How can a small protein grip a site that mixes greasy side chains, acidic groups and the hydrogen-bonding backbone of a strand? That is the problem posed by the Halobacterial output domain-containing protein from Halorubrum, here facing an 88-residue minibinder. All structures and changes in binding are computed, not measured.

Target: MIDEPNRTGNDDGSGTAGVVHSRYDWSETTPVEAVIEVVAVAVDREPTTLDSLSESIDTDALNEVFRSNDSGTVHEGTSVSFVFADRHVSVHASGDVFVSPVPSDE

Starting binder: SPPPEIKIEVNFPPDATEEERLKAIEEHMKVGVKLGGLTIIIPPSNYKEYEDAIKELVKEFAKENNVDVELYVNDNGELVIKVRKKPN

Modelled complex:
Amino acid sequence: MIDEPNRTGNDDGSGTAGVVHSRYDWSETTPVEAVIEVVAVAVDREPTTLDSLSESIDTDALNEVFRSNDSGTVHEGTSVSFVFADRHVSVHASGDVFVSPVPSDE
Amino acid sequence: SPPPEIKIEVNFPPDATEEERLKAIEEHMKVGVKLGGLTIIIPPSNYKEYEDAIKELVKEFAKENNVDVELYVNDNGELVIKVRKKPN
């Protein structure tokens, strides 16, 4: 098969091609829900076809870390990073979720 | 099998006071007690000026809450605080 000279085979903008970013309000959406949505977009699959997130990270812990009320203020500089669905995922207290290709050296 | 232990990275605003930094660390350790485990990672620029105060906070927290807390510096120079329930 001849390679197509379009964006899929030779995109030097790898941050655009394989990186998805969304921003959430943690009072309206849980971090777990957000991760599933952003990863599903990043890998171009239905959310129900993804492996269980709980096999990659403690999902109750993920939601609890960004819960702002019982333990005082979560500082905006707090983040969690992990690998899920062969992607690097970072979740931030700001509401930002980033999904990118796994770095070759980790 | 148990789920992987969650790790958080904590960065402070440059103008955060010692008291604010210690309170934030303590609040994260409290979350660790609630969850039964948590790893807190603090970059060098965020802890080195306050390292002794953080060590004292961790020691007192572990005693007061009857939990195990490990404290060490990793190969990247980051301070690692691991809160876990005591075995037994």

Each step makes several substitutions in the template, the best binder so far, so their individual effects can only be inferred. Substitutions carry forward only when the variant beats the template.

## Step 1

Are I to L at position 8, V to L at 31 and L to F at 35 harmful or helpful?

Result: Harmful to predicted binding. Binder L8 keeps target V65, T78 and V80, F35 keeps target A61 and E64, and L31 settles against target V65. Such similar contacts do not explain the loss.

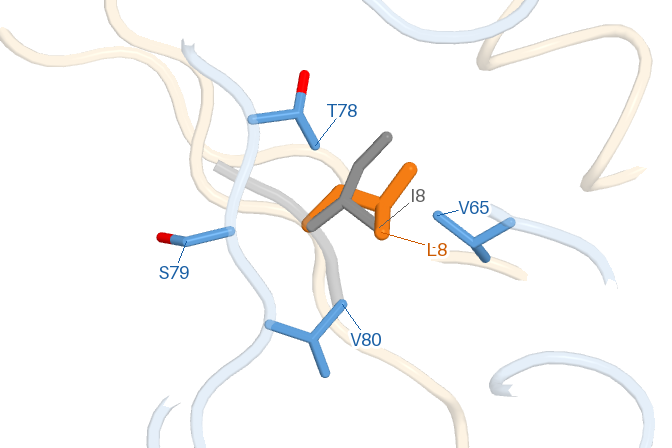
I to L at position 8 beside target V65, T78 and V80, with the old side chain gray, the new orange and target residues blue. Only one of the repeated predictions is pictured each time, with dashes for its possible hydrogen bonds; the text follows the consensus of the predictions, so the two can differ.

## Step 2

Is I to M at position 8, with E to P at 20 and E to N at 27, better, worse or a tie?

Result: Far worse in the prediction. The binder finds no reliable placement. Proline may disturb its first helix, but there are no contacts to judge by.

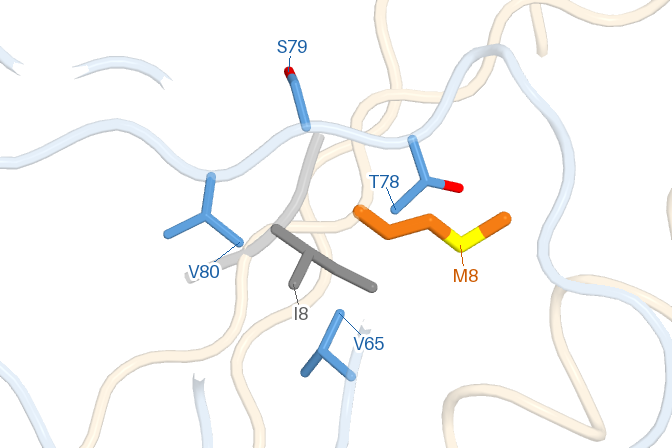
I to M at position 8, overlaid on the earlier pose, near target V65, T78 and V80.

## Step 3

Does the binder gain or lose affinity with I to V at position 8, E to R at 9 and L to F at 35?

Result: Neither, as modelled. The smaller binder V8 loses target T78, while F35 adds target D58 and D60, perhaps compensating. Binder R9 retains the backbone hydrogen bond to target S79.

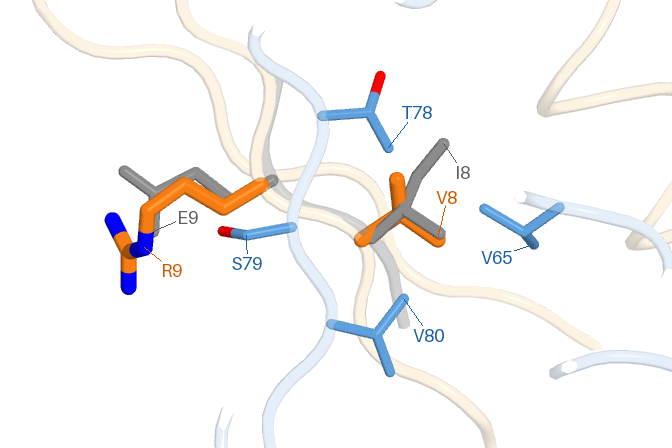
I to V at position 8 and E to R at 9, near target V65, S79 and V80.

## Step 4

P to K at position 3, A to K at 24 and E to Y at 27: keep or toss?

Result: Toss; predicted binding worsens. Binder K24 and Y27 hydrogen-bond to the target backbone at E76 and R67. However, binder K3 nearly loses target D58 and L35 leaves target E64, losses the new bonds may not repay.

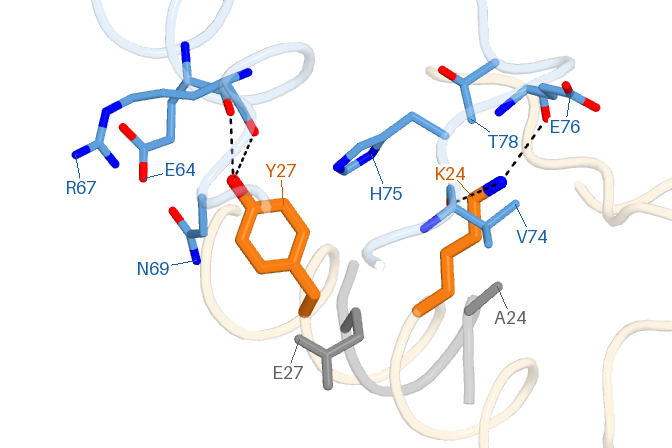
A to K at position 24 and E to Y at 27, near target R67, H75 and E76.

## Step 5

After P to L at position 4, I to V at 6 and E to K at 9, does binding go down?

Result: Yes, it is predicted to fall. The binder shifts, and its L4 reaches target I57 and F82. Its V6 gives up target I57, A61 and L62 and only grazes V80, plausibly a poor hydrophobic trade.

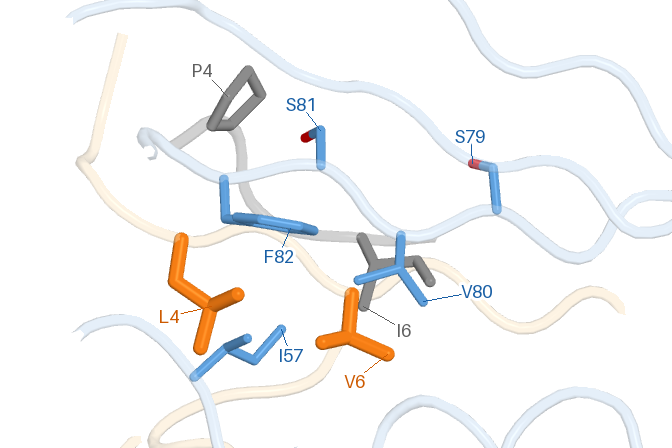
P to L at position 4 and I to V at 6, near target I57, V80 and F82, with the old binder overlaid on the new pose.

## Step 6

Do P to W at position 4 and E to S at 27 strengthen or weaken binding?

Result: They are predicted to weaken it greatly. Binder P4 rested on target S56, which W4 only brushes, and S27 makes little contact. Losing proline's stiffness may matter, though the contacts hardly explain so large a drop.

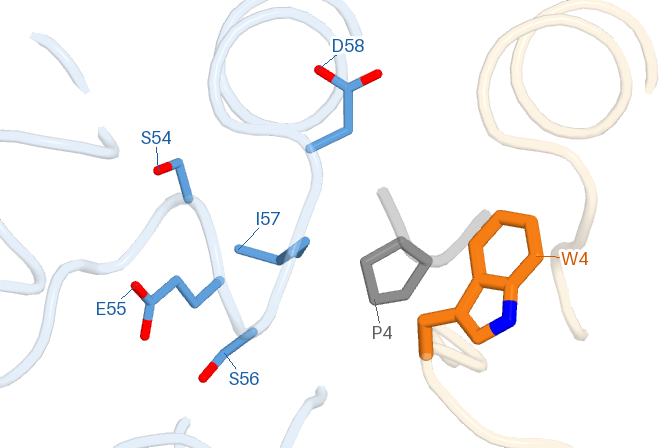
P to W at position 4, near target S56 and I57.

## Step 7

Do E to R at position 9 and L to Y at 38 help or harm the complex?

Result: They harm predicted binding. Binder R9 preserves the backbone bond to target S79, and Y38 makes fuller contact with target V65. Nothing in these contacts accounts for the decline.

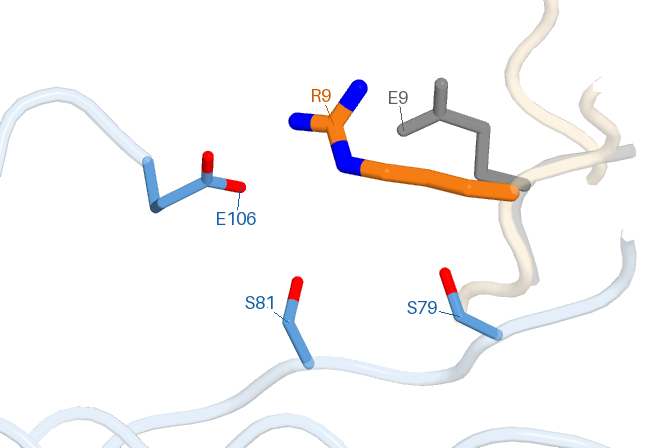
E to R at position 9, near target S79 and S81.

## Step 8

Better, worse or a tie: V to P at position 10 and V to A at 58?

Result: Far worse, as computed. No dependable pose emerges. Binder V10 only skimmed target G77 and T78, and binder V58 had no steady contact. The damage may be structural, since proline removes a backbone hydrogen-bond donor from the strand.

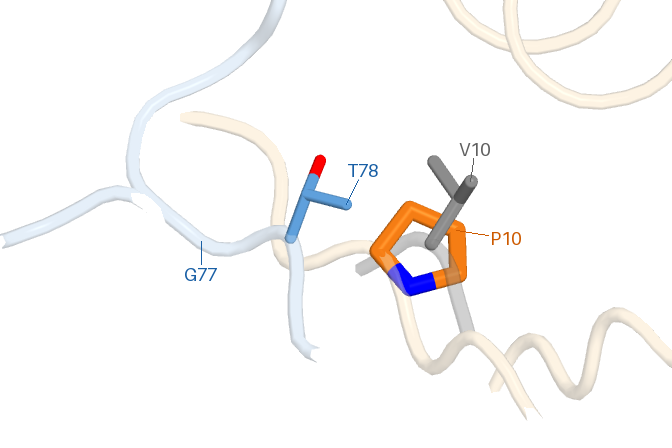
V to P at position 10, near target G77 and T78.

## Step 9

Is affinity gained or lost with I to H at position 8, E to R at 9 and L to V at 35?

Result: Predicted affinity is lost. The binder strand slides, pairing R9 with target S81 instead of S79, while V35 leaves target E64. Binder H8 takes over target A61, L62 and V80 from binder I6, and that greasy patch probably suits a polar ring less well.

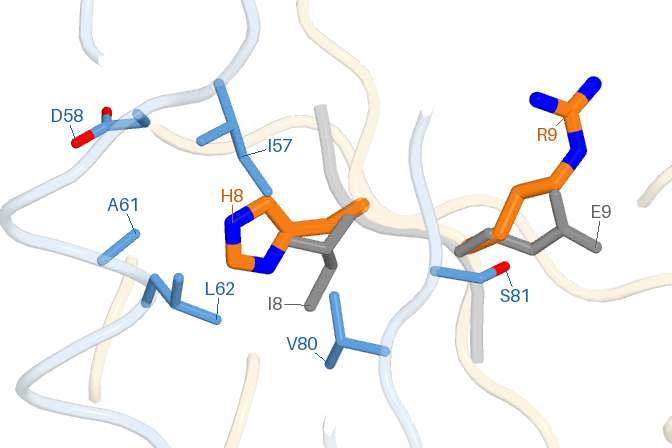
I to H at position 8 and E to R at 9, near target L62, V80 and S81, with the old binder overlaid on the new pose.

## Step 10

Keep or toss N to Q at position 11, A to N at 24 and E to N at 27?

Result: Toss; predicted binding worsens sharply. In the template, binder N11 shares a backbone bond with target G77 and A24 lies against target H75. The variant has no trustworthy pose, leaving the cause unclear.

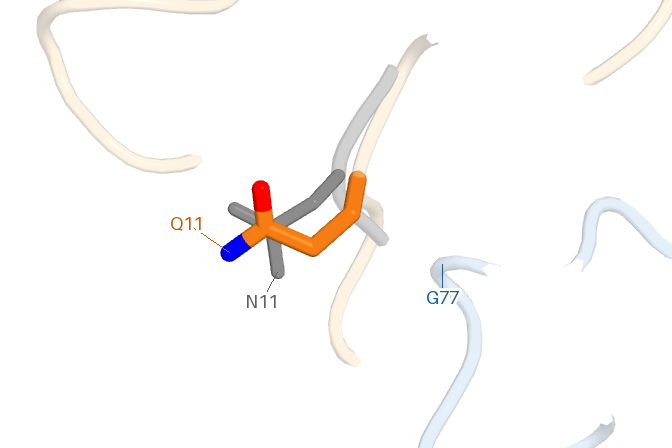
N to Q at position 11, overlaid on the earlier pose, near target G77.

## Step 11

Does binding fall after I to V at position 6, H to Y at 28 and L to F at 35?

Result: No, it is predicted to rise, and this variant becomes the template. Binder H28 only hydrogen-bonded to target T78; Y28 bonds to target H75 and T78 and lies against both, plus V65. In a shifted pose, binder F35 covers target I57, D58, A61 and L62, while V6 keeps only I57. Binder K7 gains a backbone bond to target S81 as N11 loses its own to target G77.

Phenylalanine seems to fill the hydrophobic space that valine vacates. Neither brought a gain in earlier combinations, so they may depend on each other or on the tyrosine.

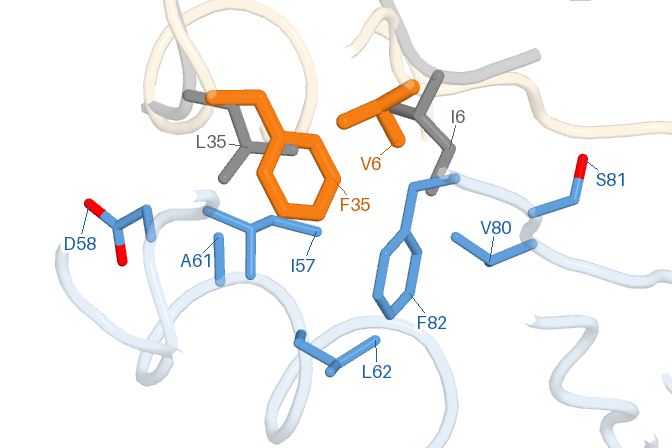
I to V at position 6 and L to F at 35, near target I57, A61 and L62, with the old binder overlaid on the new pose.

## Step 12

Is binding strengthened or weakened by N to D at position 11, F to I at 12 and F to L at 35?

Result: Greatly weakened, by prediction. Binder L35 loses target I57 and L62, and I12 loses target V74. New hydrogen bonds from binder D11 to target G77 and T78 apparently cannot replace the aromatic packing.

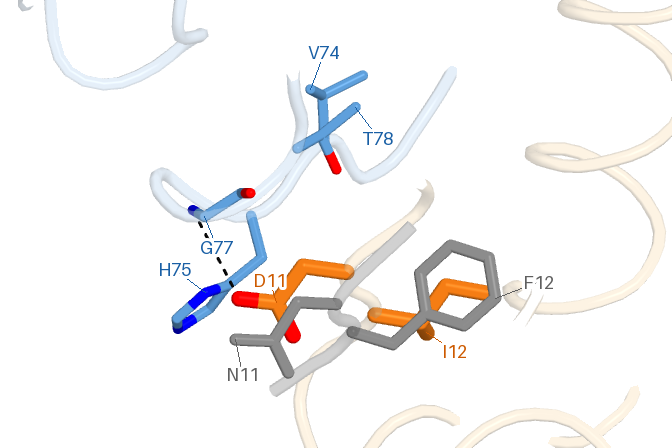
N to D at position 11 and F to I at 12, near target V74, G77 and T78.

## Step 13

Are P to L at position 4, A to Q at 24 and F to L at 35 helpful or harmful?

Result: Very harmful to modelled binding. Binder L35 again misses target L62, L4 loosens from target S56 and V83, and Q24 leaves target V74. Thinner packing across the site is the likely cause.

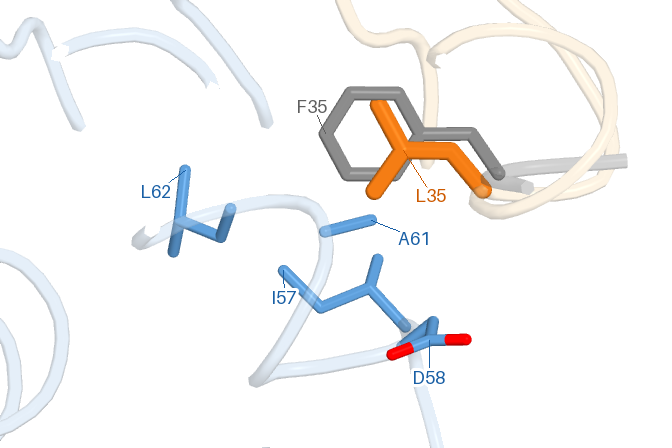
F to L at position 35, near target I57, A61 and L62.

## Step 14

How do I to L at position 8 and V to L at 31 rate: better, worse or a tie?

Result: Better in predicted binding, and both join the template. Binder L8 adds target T78 to its contact with V80, while L31 stays on target V65. Both substitutions appeared in the unsuccessful first step, so leucine's shape may pay off only in the shifted pose.

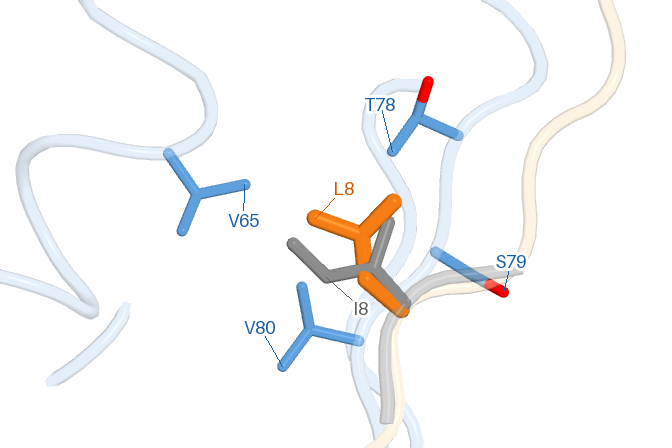
I to L at position 8, near target T78 and V80.

## Step 15

Do V to I at position 6, E to L at 20 and E to K at 27 gain or lose affinity?

Result: Neither is predicted, so the template stands. Binder I6 still meets only target I57, and L20 has no lasting contact. Binder K27 trades a hydrogen bond to target H75 for bonds to the backbone of target E64, V65 and R67, seemingly an even exchange.

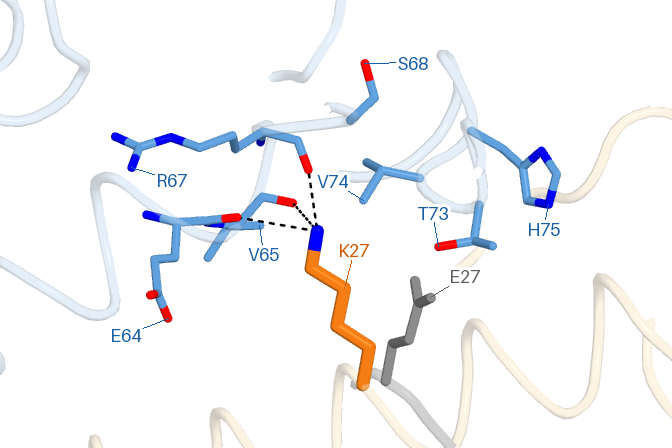
E to K at position 27, near target E64, V65, R67 and H75.

## Step 16

A to S at position 16 and A to N at 24: keep or toss?

Result: Toss; computed binding worsens. Binder S16 has no steady partner, position 24 moves from target V74 to H75, and binder Y28 stops packing against target T78. A small nonpolar alanine probably fits beside the target's valine better than an amide does.

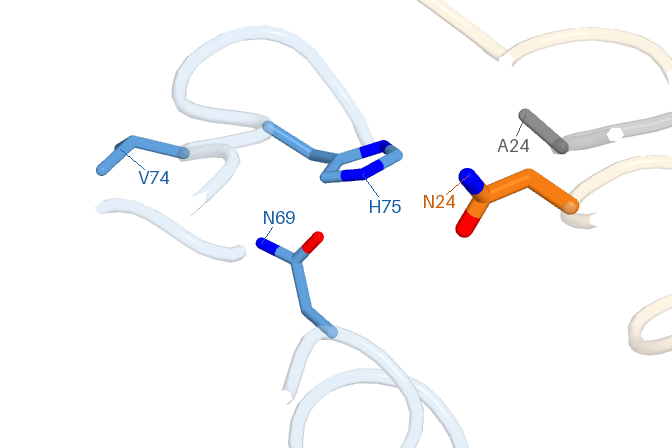
A to N at position 24, near target V74 and H75.

## Step 17

Does binding drop after E to A at position 20 and F to E at 35?

Result: Yes, a drop is predicted. Binder position 20 still only grazes target V74. Binder E35 abandons target I57, L62 and V65 and sits near the acidic D58 and E64, which likely repel it. The backbone bond from binder K7 to target S81 also disappears.

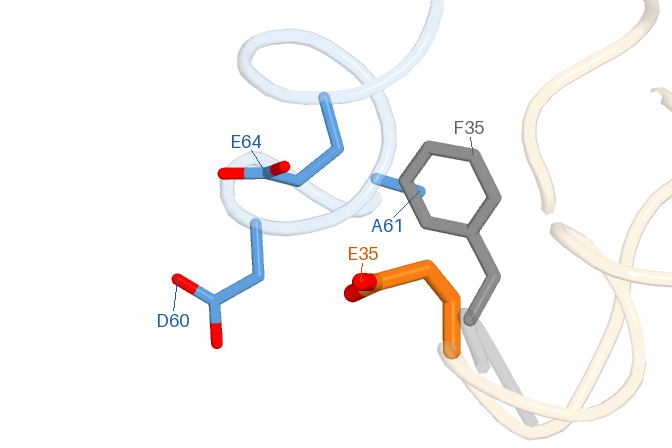
F to E at position 35, near target D60, A61 and E64, with the old binder overlaid on the new pose.

## Step 18

Should E to L at position 20 and Y to D at 28 strengthen or weaken binding?

Result: They are predicted to weaken it. Binder L20 stays peripheral, while D28 loses tyrosine's packing and hydrogen bonds with target H75 and T78. Aspartate is presumably too short to bridge them.

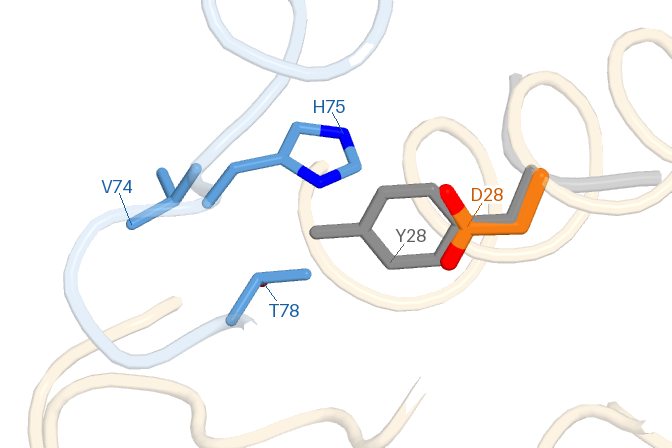
Y to D at position 28, near target H75 and T78.

## Step 19

Are E to D at position 9 and E to G at 27 harmful or helpful?

Result: Neither; the prediction is roughly neutral and the template stands. Binder D9 keeps the backbone bond to target S79. Binder G27 loses the hydrogen bond to target H75, suggesting that bond is dispensable.

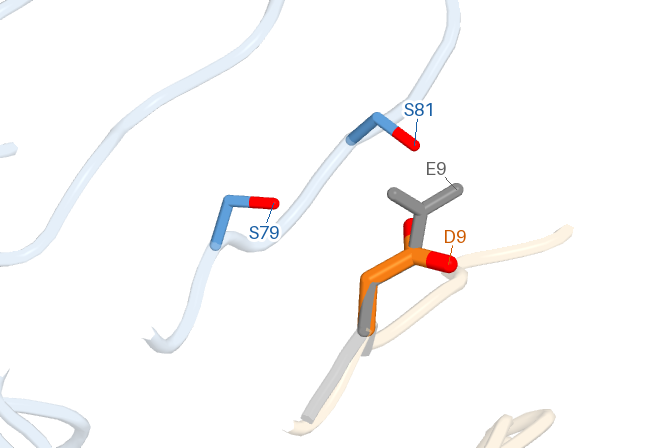
E to D at position 9, near target S79 and S81.

## What does this target want?

The best design comes from step 14 and is predicted to bind far better than the start, with a confidently modelled interface. It carries V6, Y28 and F35 from step 11, plus L8 and L31.

Final binder: SPPPEVKLEVNFPPDATEEERLKAIEEYMKLGVKFGGLTIIIPPSNYKEYEDAIKELVKEFAKENNVDVELYVNDNGELVIKVRKKPN

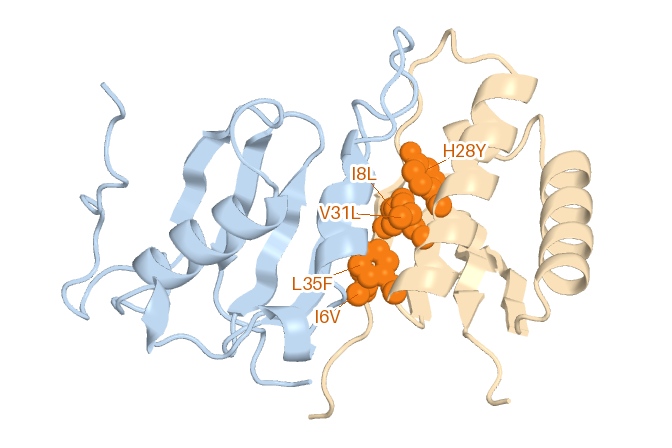
The final complex, with the target pale blue, the binder pale orange and side chains that differ from the start as orange spheres.

The predictions favor two aromatic anchors on the binder's first helix: phenylalanine at 35 over target I57, A61, L62 and V65, and tyrosine at 28, offering a ring and hydrogen bonds to target H75 and T78. In this pose, binder leucines at 8 and 31 cover target V80 and V65, while F12, P13 and a small A24 gather around target V74. Binder positions 7 and 9 pair with target S81 and S79 through the backbone, and binder K34 forms a salt bridge with target E64.

Binder side chains at 9 and 27 appear to allow some variety. The predictions disfavor variants with acids at either anchor, a smaller residue at 35, larger polar residues at 24, proline removed from 4, or proline added at 10 or 20. Extra hydrogen bonds seem to be poor compensation for lost hydrophobic packing.